Researcher: The target is a phage protein from Andrewesvirinae.

Target sequence: MVKTTNKQFMENLETSVAEGNNVKVHYENKYKNAVMIINGEVKEVTDNIELGQIRQFEQVIELVIAY

Starting nanobody, numbered sequentially: EVQLLESGGGLVQAGDSLRLSCAASGRTSSIFYMGWFRQAPGKEREFVAAILWRSGRTYYADSVKGRFTISRDNAKNTVYLQMNSLKPEDTAIYYCAADTRFGSISERLKKGFNYWGQGTQVTVSS

The two are predicted to dock like this:
Amino acid sequence: MVKTTNKQFMENLETSVAEGNNVKVHYENKYKNAVMIINGEVKEVTDNIELGQIRQFEQVIELVIAY
Amino acid sequence: EVQLLESGGGLVQAGDSLRLSCAASGRTSSIFYMGWFRQAPGKEREFVAAILWRSGRTYYADSVKGRFTISRDNAKNTVYLQMNSLKPEDTAIYYCAADTRFGSISERLKKGFNYWGQGTQVTVSS
Repeated sequence: MVKTTNKQFMENLETSVAEGNNVKVHYENKYKNAVMIINGEVKEVTDNIELGQIRQFEQVIELVIAY
Repeated sequence: EVQLLESGGGLVQAGDSLRLSCAASGRTSSIFYMGWFRQAPGKEREFVAAILWRSGRTYYADSVKGRFTISRDNAKNTVYLQMNSLKPEDTAIYYCAADTRFGSISERLKKGFNYWGQGTQVTVSS
């Protein structure tokens, strides 16, 4: 599991979606952090990320939000 | 809506290089992919190259790998196609395309991109 910047996290998310992977994001709204899980493996984490940035992909990823 | 304007086409000799440009305007913040397709006389339009707008990840048709390079300038909302070692077989109308739908590249190539330029002619003589 690698901690990345918000920019790198979003770029990796976009690329993973483009390449047809099964992408899940677990978002913790209270702490504004996210974990990216690709094909069942936890790959990246980031913090200080707004839910809206991730939600634009909600039609093509599995997005789980913990409030 | 997204508008695309290609430029840079022309007549060149085999072995020459040529650079195409495509400027995007309108709702460019919604672009997910940009790319190039081409259509030779009597043939179906075929994929050439595509780029993920944000990350810069690139995809190429096998017939152009190693010879063509797609790149972008986000500040100018412009994508480029650098075409090196041109062959007569590369003669075609080259279309810039953009897609605003999220999804895999294979799905986008199968269904086609949703915004298109009017095309620029590239002719490569032997």

Modeller: All structures and binding effects here come from prediction, with no laboratory measurement behind them.

Researcher: The first step is F102L. The binder's Phe102, in CDR3, packs against target Gln56, Phe57 and Val60. What is the impact on binding strength?

Modeller: Predicted strength is about the same, so the parent sequence, our best so far, stays. Leucine loses Gln56 but keeps Phe57 and Val60, while the binder's Arg54 and Ser55 gain hydrogen bonds to target Glu14. Another sizeable hydrophobic side chain apparently serves here.

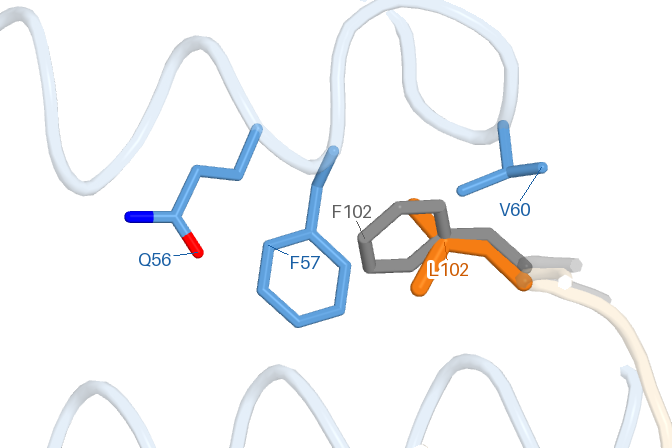
F102L beside target Gln56, Phe57 and Val60, with the old side chain gray, the new one orange and target residues blue. Only one of the repeated predictions is pictured each time, with dashes for its possible hydrogen bonds; the text follows the consensus of the predictions, so the two can differ.

Researcher: Next is F32L+S104L. Phe32 in CDR1 rests on target Glu14 and Phe57, and Ser104 in CDR3 grazes target Val17, Ala18 and Gly20. Does the binder attach better?

Modeller: No, it is predicted to attach less well. No reliable binding arrangement emerges, and the swaps cannot be judged separately.

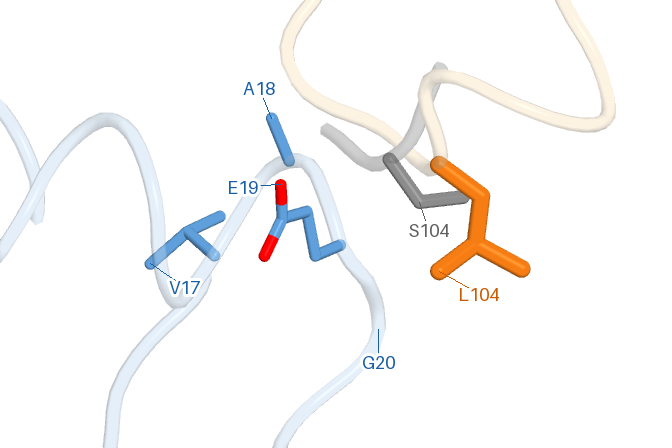
S104L near target Val17, Ala18, Glu19 and Gly20.

Researcher: Leu52 in CDR2 lies against target Glu14, Thr15 and Ala18. Would L52H make the binder better?

Modeller: Probably not; the prediction looks worse. The binder's placement becomes uncertain. A polar ring may fit this helical surface less well than leucine's branched hydrocarbon.

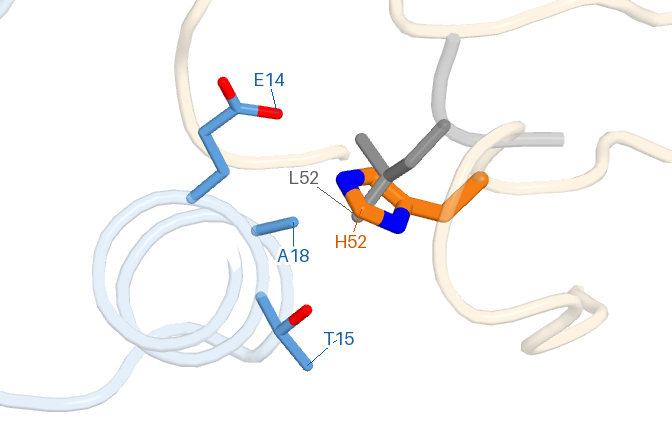
L52H with target Glu14, Thr15 and Ala18.

Researcher: Tyr59 in CDR2 packs on target Glu19 and hydrogen-bonds to it. Briefly: Y59P and binding?

Modeller: It impairs predicted binding, leaving no dependable pose. Proline cannot donate that hydrogen bond and may also distort the backbone.

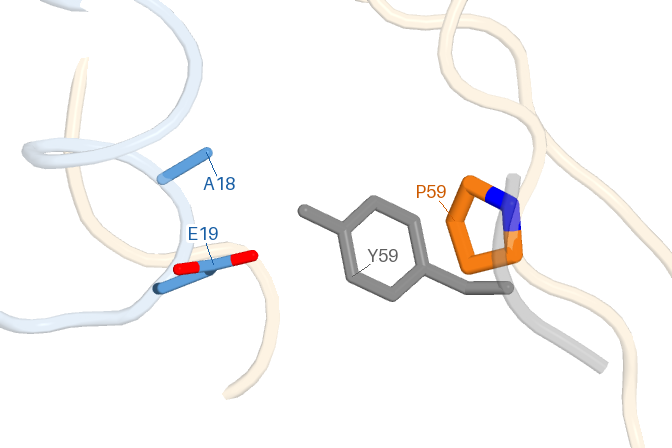
Y59P near target Ala18 and Glu19.

Researcher: Tyr33 in CDR1 covers target Ala18, while Ser55 in CDR2 touches target Glu11 and hydrogen-bonds to target Thr15. Does Y33H+S55N damage the interface?

Modeller: Yes, predicted binding suffers. The complex is too uncertain to read contacts from, and either swap could be responsible.

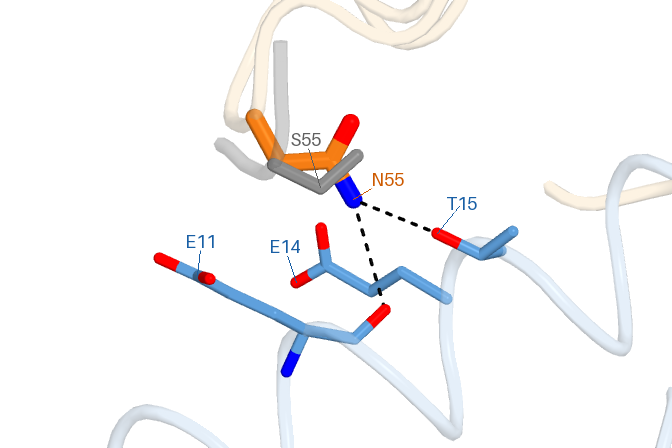
S55N beside target Glu11, Glu14 and Thr15.

Researcher: Arg54 in CDR2 leans on target Glu14, and Gly103 in CDR3 brushes target Val17 and Ala18. Is R54Y+G103V deleterious?

Modeller: Yes, in the prediction, and the binder finds no convincing position. Losing a positive charge near glutamate could matter, as could crowding from valine.

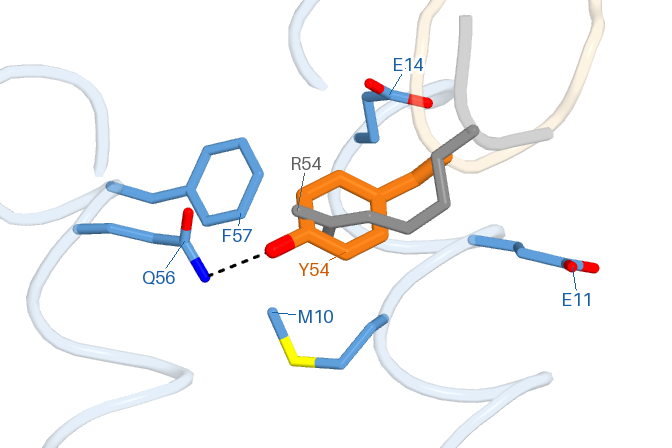
R54Y with target Member residues Met10, Glu11, Glu14, Gln56 and Phe57.

Researcher: Ser104 only skims target Val17, Ala18 and Gly20. How does S104A affect binding strength?

Modeller: Predicted strength increases, and this becomes the parent sequence. Alanine makes the same light contacts, so they don't explain the gain. Perhaps a small group without a hydroxyl better suits these nonpolar neighbours.

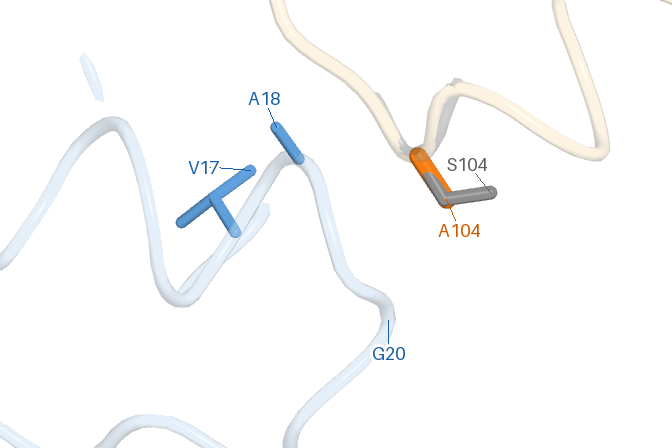
S104A beside target Val17, Ala18 and Gly20.

Researcher: Ser55 has its contact with target Glu11 and its hydrogen bond to target Thr15. Does the binder attach better after S55V?

Modeller: Yes, it is predicted to, and Val55 joins Ala104 in the parent sequence. Valine still packs on Glu11, though the hydrogen bond goes, as does the binder's Arg54 packing on target Glu14. Covering the hydrocarbon part of Glu11 may be worth more than an exposed hydrogen bond.

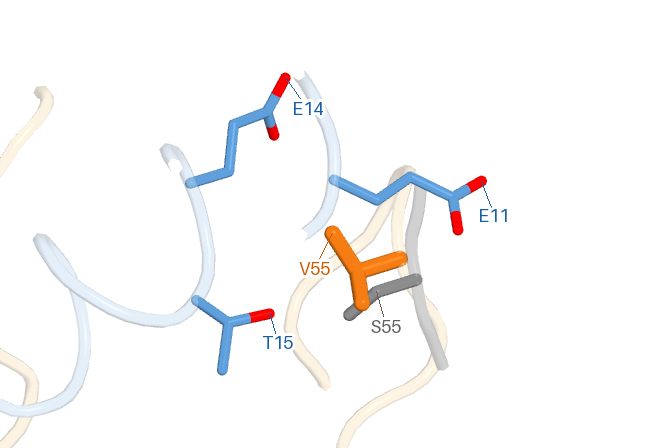
S55V with target Glu11, Glu14 and Thr15.

Researcher: In this parent sequence, Phe32 packs on target Glu14. Would F32Y improve the binder?

Modeller: Probably not; it looks worse as modelled. Tyrosine leaves Glu14 and only grazes target Phe57. The binder's Phe102 picks up target Glu14 and Val17, while its Leu52 loses target Thr15. The added hydroxyl may push the ring out of place.

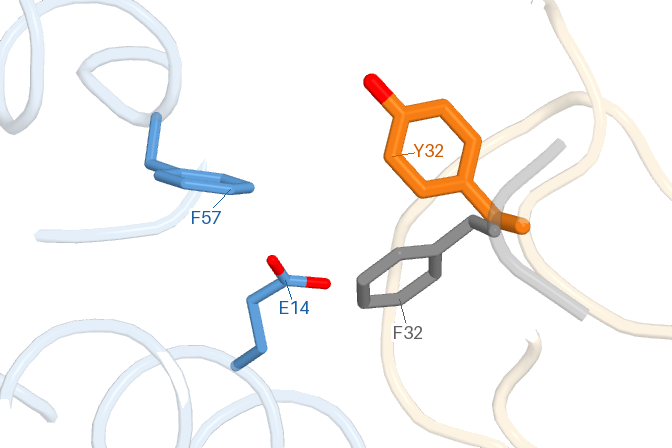
F32Y near target Glu14 and Phe57.

Researcher: Phe32 sits on target Glu14, and Tyr59 packs on and hydrogen-bonds to target Glu19. What about F32G+Y59D and binding?

Modeller: The pair greatly impairs predicted binding. Glycine hardly reaches Glu14, and aspartate holds no lasting contact. The binder's Leu52 and Phe102 now meet Glu14, but two rings are gone and a negative charge near Glu19 may repel it. Each swap's share is unknown.

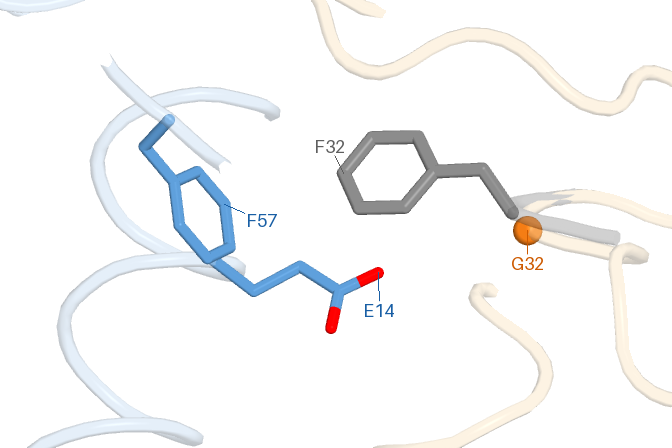
F32G near target Glu14 and Phe57.

Researcher: Does F32H, replacing that same ring on target Glu14, harm the interface?

Modeller: Yes, binding is expected to suffer. Histidine makes no stable target contact, and the binder's Leu52 trades target Thr15 for Glu14. A smaller, more polar ring seems a poor substitute.

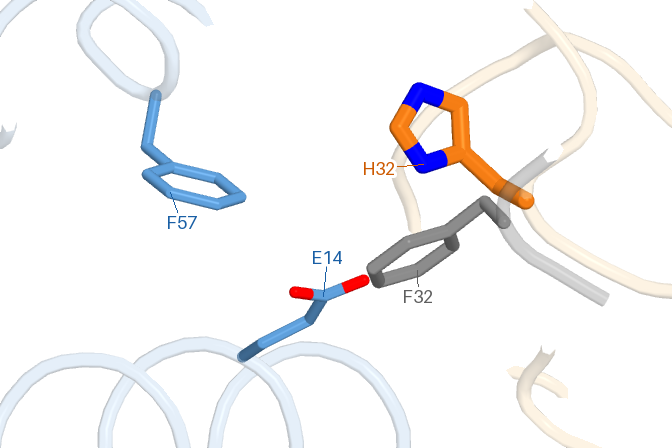
F32H near target Glu14 and Phe57.

Researcher: Is F32I deleterious, with isoleucine in place of the phenylalanine against target Glu14?

Modeller: Yes, it is predicted to be. Isoleucine only brushes Glu14, although the binder's Leu52 and Phe102 gain contact there. Taken with tyrosine and histidine, this suggests the position needs both a flat ring and nonpolar character.

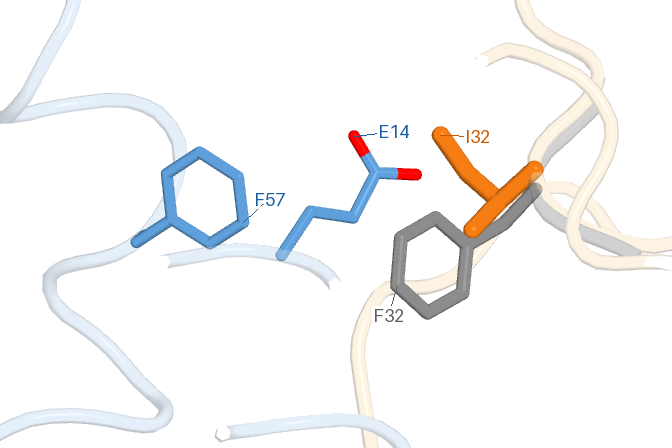
F32I near target Glu14 and Phe57.

Researcher: In CDR3, Gly103 lightly touches target Val17 and Ala18, and Ser106 has no consistent target contact. What does G103S+S106R do to binding strength?

Modeller: Computed strength increases, and both swaps enter the parent sequence. Ser103 also grazes target Val60, while Arg106 makes no lasting contact. The binder's Phe102 gains target Glu14 and Val17, its Leu52 trades target Thr15 for Glu14, and its Phe32 leaves Glu14. Similar shifts appear in weaker designs, so they don't explain the gain. Arginine might complement the acidic surface from a distance, but neither swap can be credited alone.

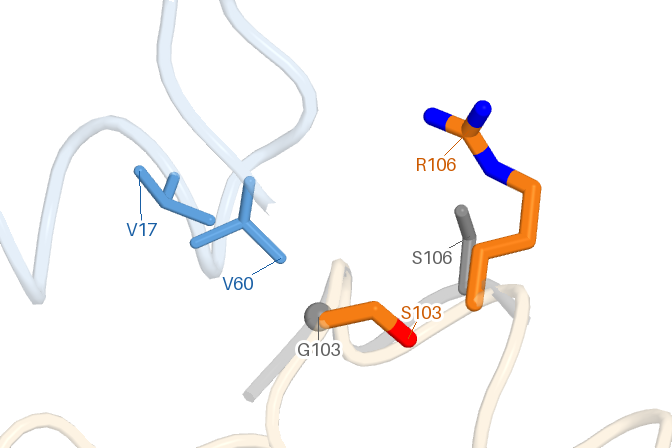
G103S+S106R with target Val17 and Val60.

Researcher: Leu52 now packs on target Glu14 and Ala18. Does L52Y make the binder attach better?

Modeller: No, it is predicted to attach far less well. Tyrosine packs on Glu14 and hydrogen-bonds to it, but both this position and the binder's Tyr33 lose their packing on Ala18. The larger ring probably prevents a close fit to the helix.

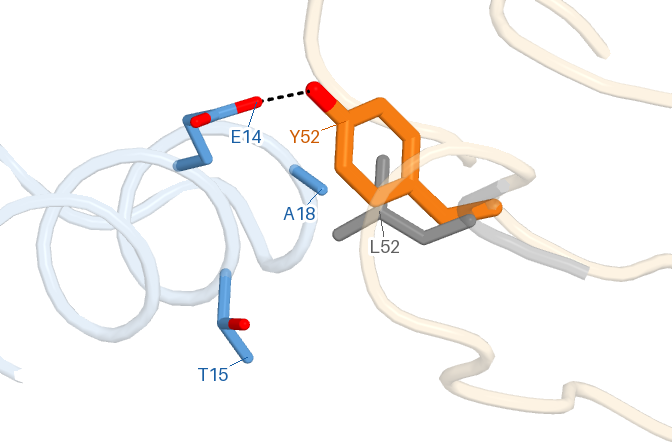
L52Y beside target Glu14, Thr15 and Ala18.

Researcher: Would L52V, at that same contact with target Glu14 and Ala18, give a better binder?

Modeller: Probably not; the modelled result is worse. Valine scarcely reaches either residue, and the binder's Phe102 loses target Glu14, Val17 and Ala18, though its Phe32 and Tyr59 gain contacts. With valine apparently too short and both rings ill-fitting, leucine seems the best-matched shape.

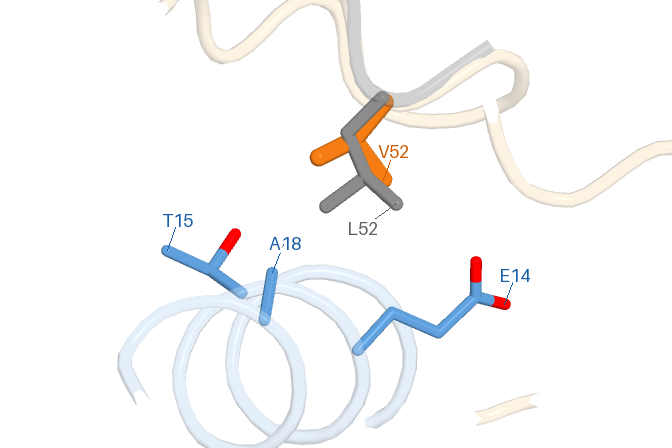
L52V beside target Glu14, Thr15 and Ala18.

Researcher: Ala104 just brushes target Val17, Ala18 and Gly20. In short, A104L and binding?

Modeller: It severely impairs predicted binding. Leucine packs on Gly20 and the binder's Phe32 gains contacts, but its Leu52 loses target Glu14 and its Phe102 loses target Glu14 and Val17. Extra bulk probably shifts the binder on the helix, which may also have contributed to the F32L+S104L result.

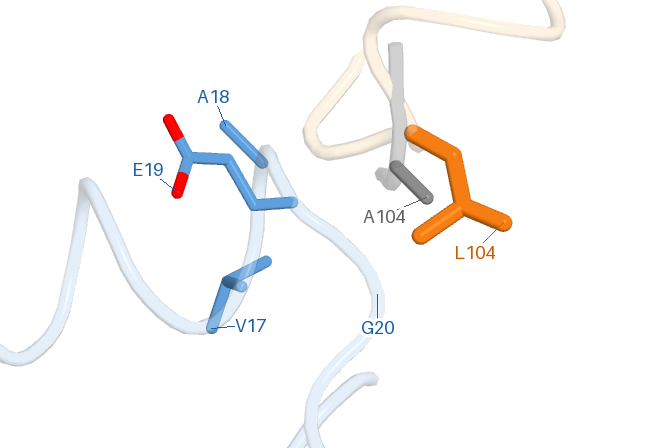
A104L near target Val17, Ala18, Glu19 and Gly20.

Researcher: Arg57 in the binder's CDR2 packs on target Thr15 and forms a salt bridge with target Glu19. Does R57Y damage the interface?

Modeller: Yes, predicted binding suffers badly. Tyrosine touches both residues, but the salt bridge is gone and the binder's Tyr59 stops packing on Glu19. Packing apparently cannot replace the charge pairing.

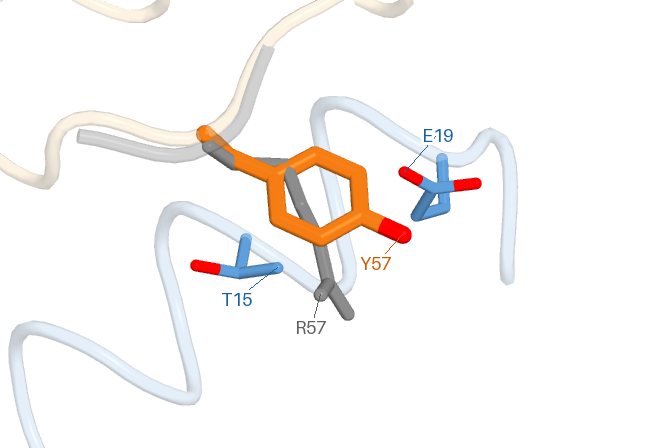
R57Y with target Thr15 and Glu19.

Researcher: Arg54 now forms a salt bridge with target Glu14. Is R54Y on its own deleterious?

Modeller: Yes, strongly so in the prediction. Tyrosine makes only glancing contact with Glu14, and the binder's Phe102 loses target Glu14, Val17 and Ala18, despite small additions from its Phe32 and Leu52. This glutamate, too, seems to need a positive partner.

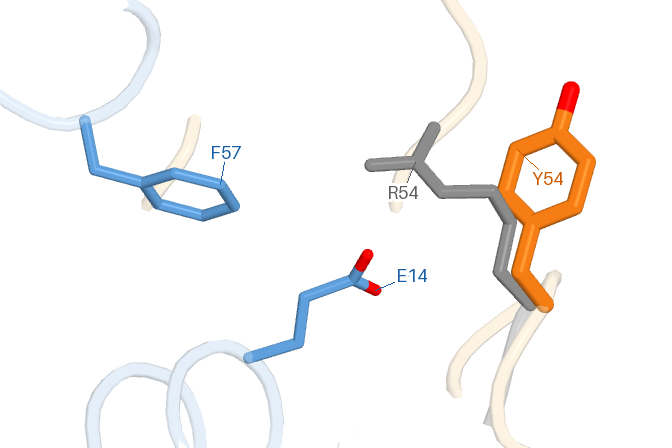
R54Y near target Glu14 and Phe57.

Researcher: Which design is best overall?

Modeller: The one carrying S55V+G103S+S104A+S106R. It is predicted to bind far better than the starting nanobody, with moderate confidence in the modelled interface.

Final sequence: EVQLLESGGGLVQAGDSLRLSCAASGRTSSIFYMGWFRQAPGKEREFVAAILWRVGRTYYADSVKGRFTISRDNAKNTVYLQMNSLKPEDTAIYYCAADTRFSAIRERLKKGFNYWGQGTQVTVSS

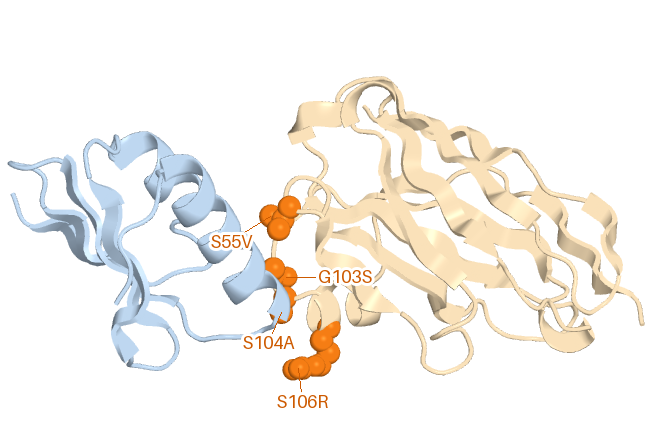
The whole final complex, with the target pale blue, the binder pale orange and side chains that differ from the start as orange spheres.

Researcher: What does this target want from a binder?

Modeller: The predictions favor a close hydrophobic fit along the target's helix from Glu11 to Glu19, with charges paired to its glutamates. The binder's Arg54 forms a salt bridge with target Glu14, and its Arg57 forms one with target Glu19, supported by a hydrogen bond from binder Tyr59.

For packing, they favor leucine at binder position 52, against target Glu14 and Ala18, and valine at 55, against target Glu11 and Glu14. Position 32 prefers phenylalanine, which ends up against target Phe57. Binder Phe102 spans target Glu14, Val17, Ala18, Phe57 and Val60, though leucine does about as well there in the starting design. Target Ala18 also receives packing from binder Tyr33 and a backbone hydrogen bond from binder Ile105. Nearby, position 104 favors a small alanine, while Ser103 and Arg106 are supported only as a pair.

The predictions argue against bulk at binder position 104, rings or a shorter chain at 52, polar rings or isoleucine at 32, proline at 59, and giving up the positive charge at 54 or 57.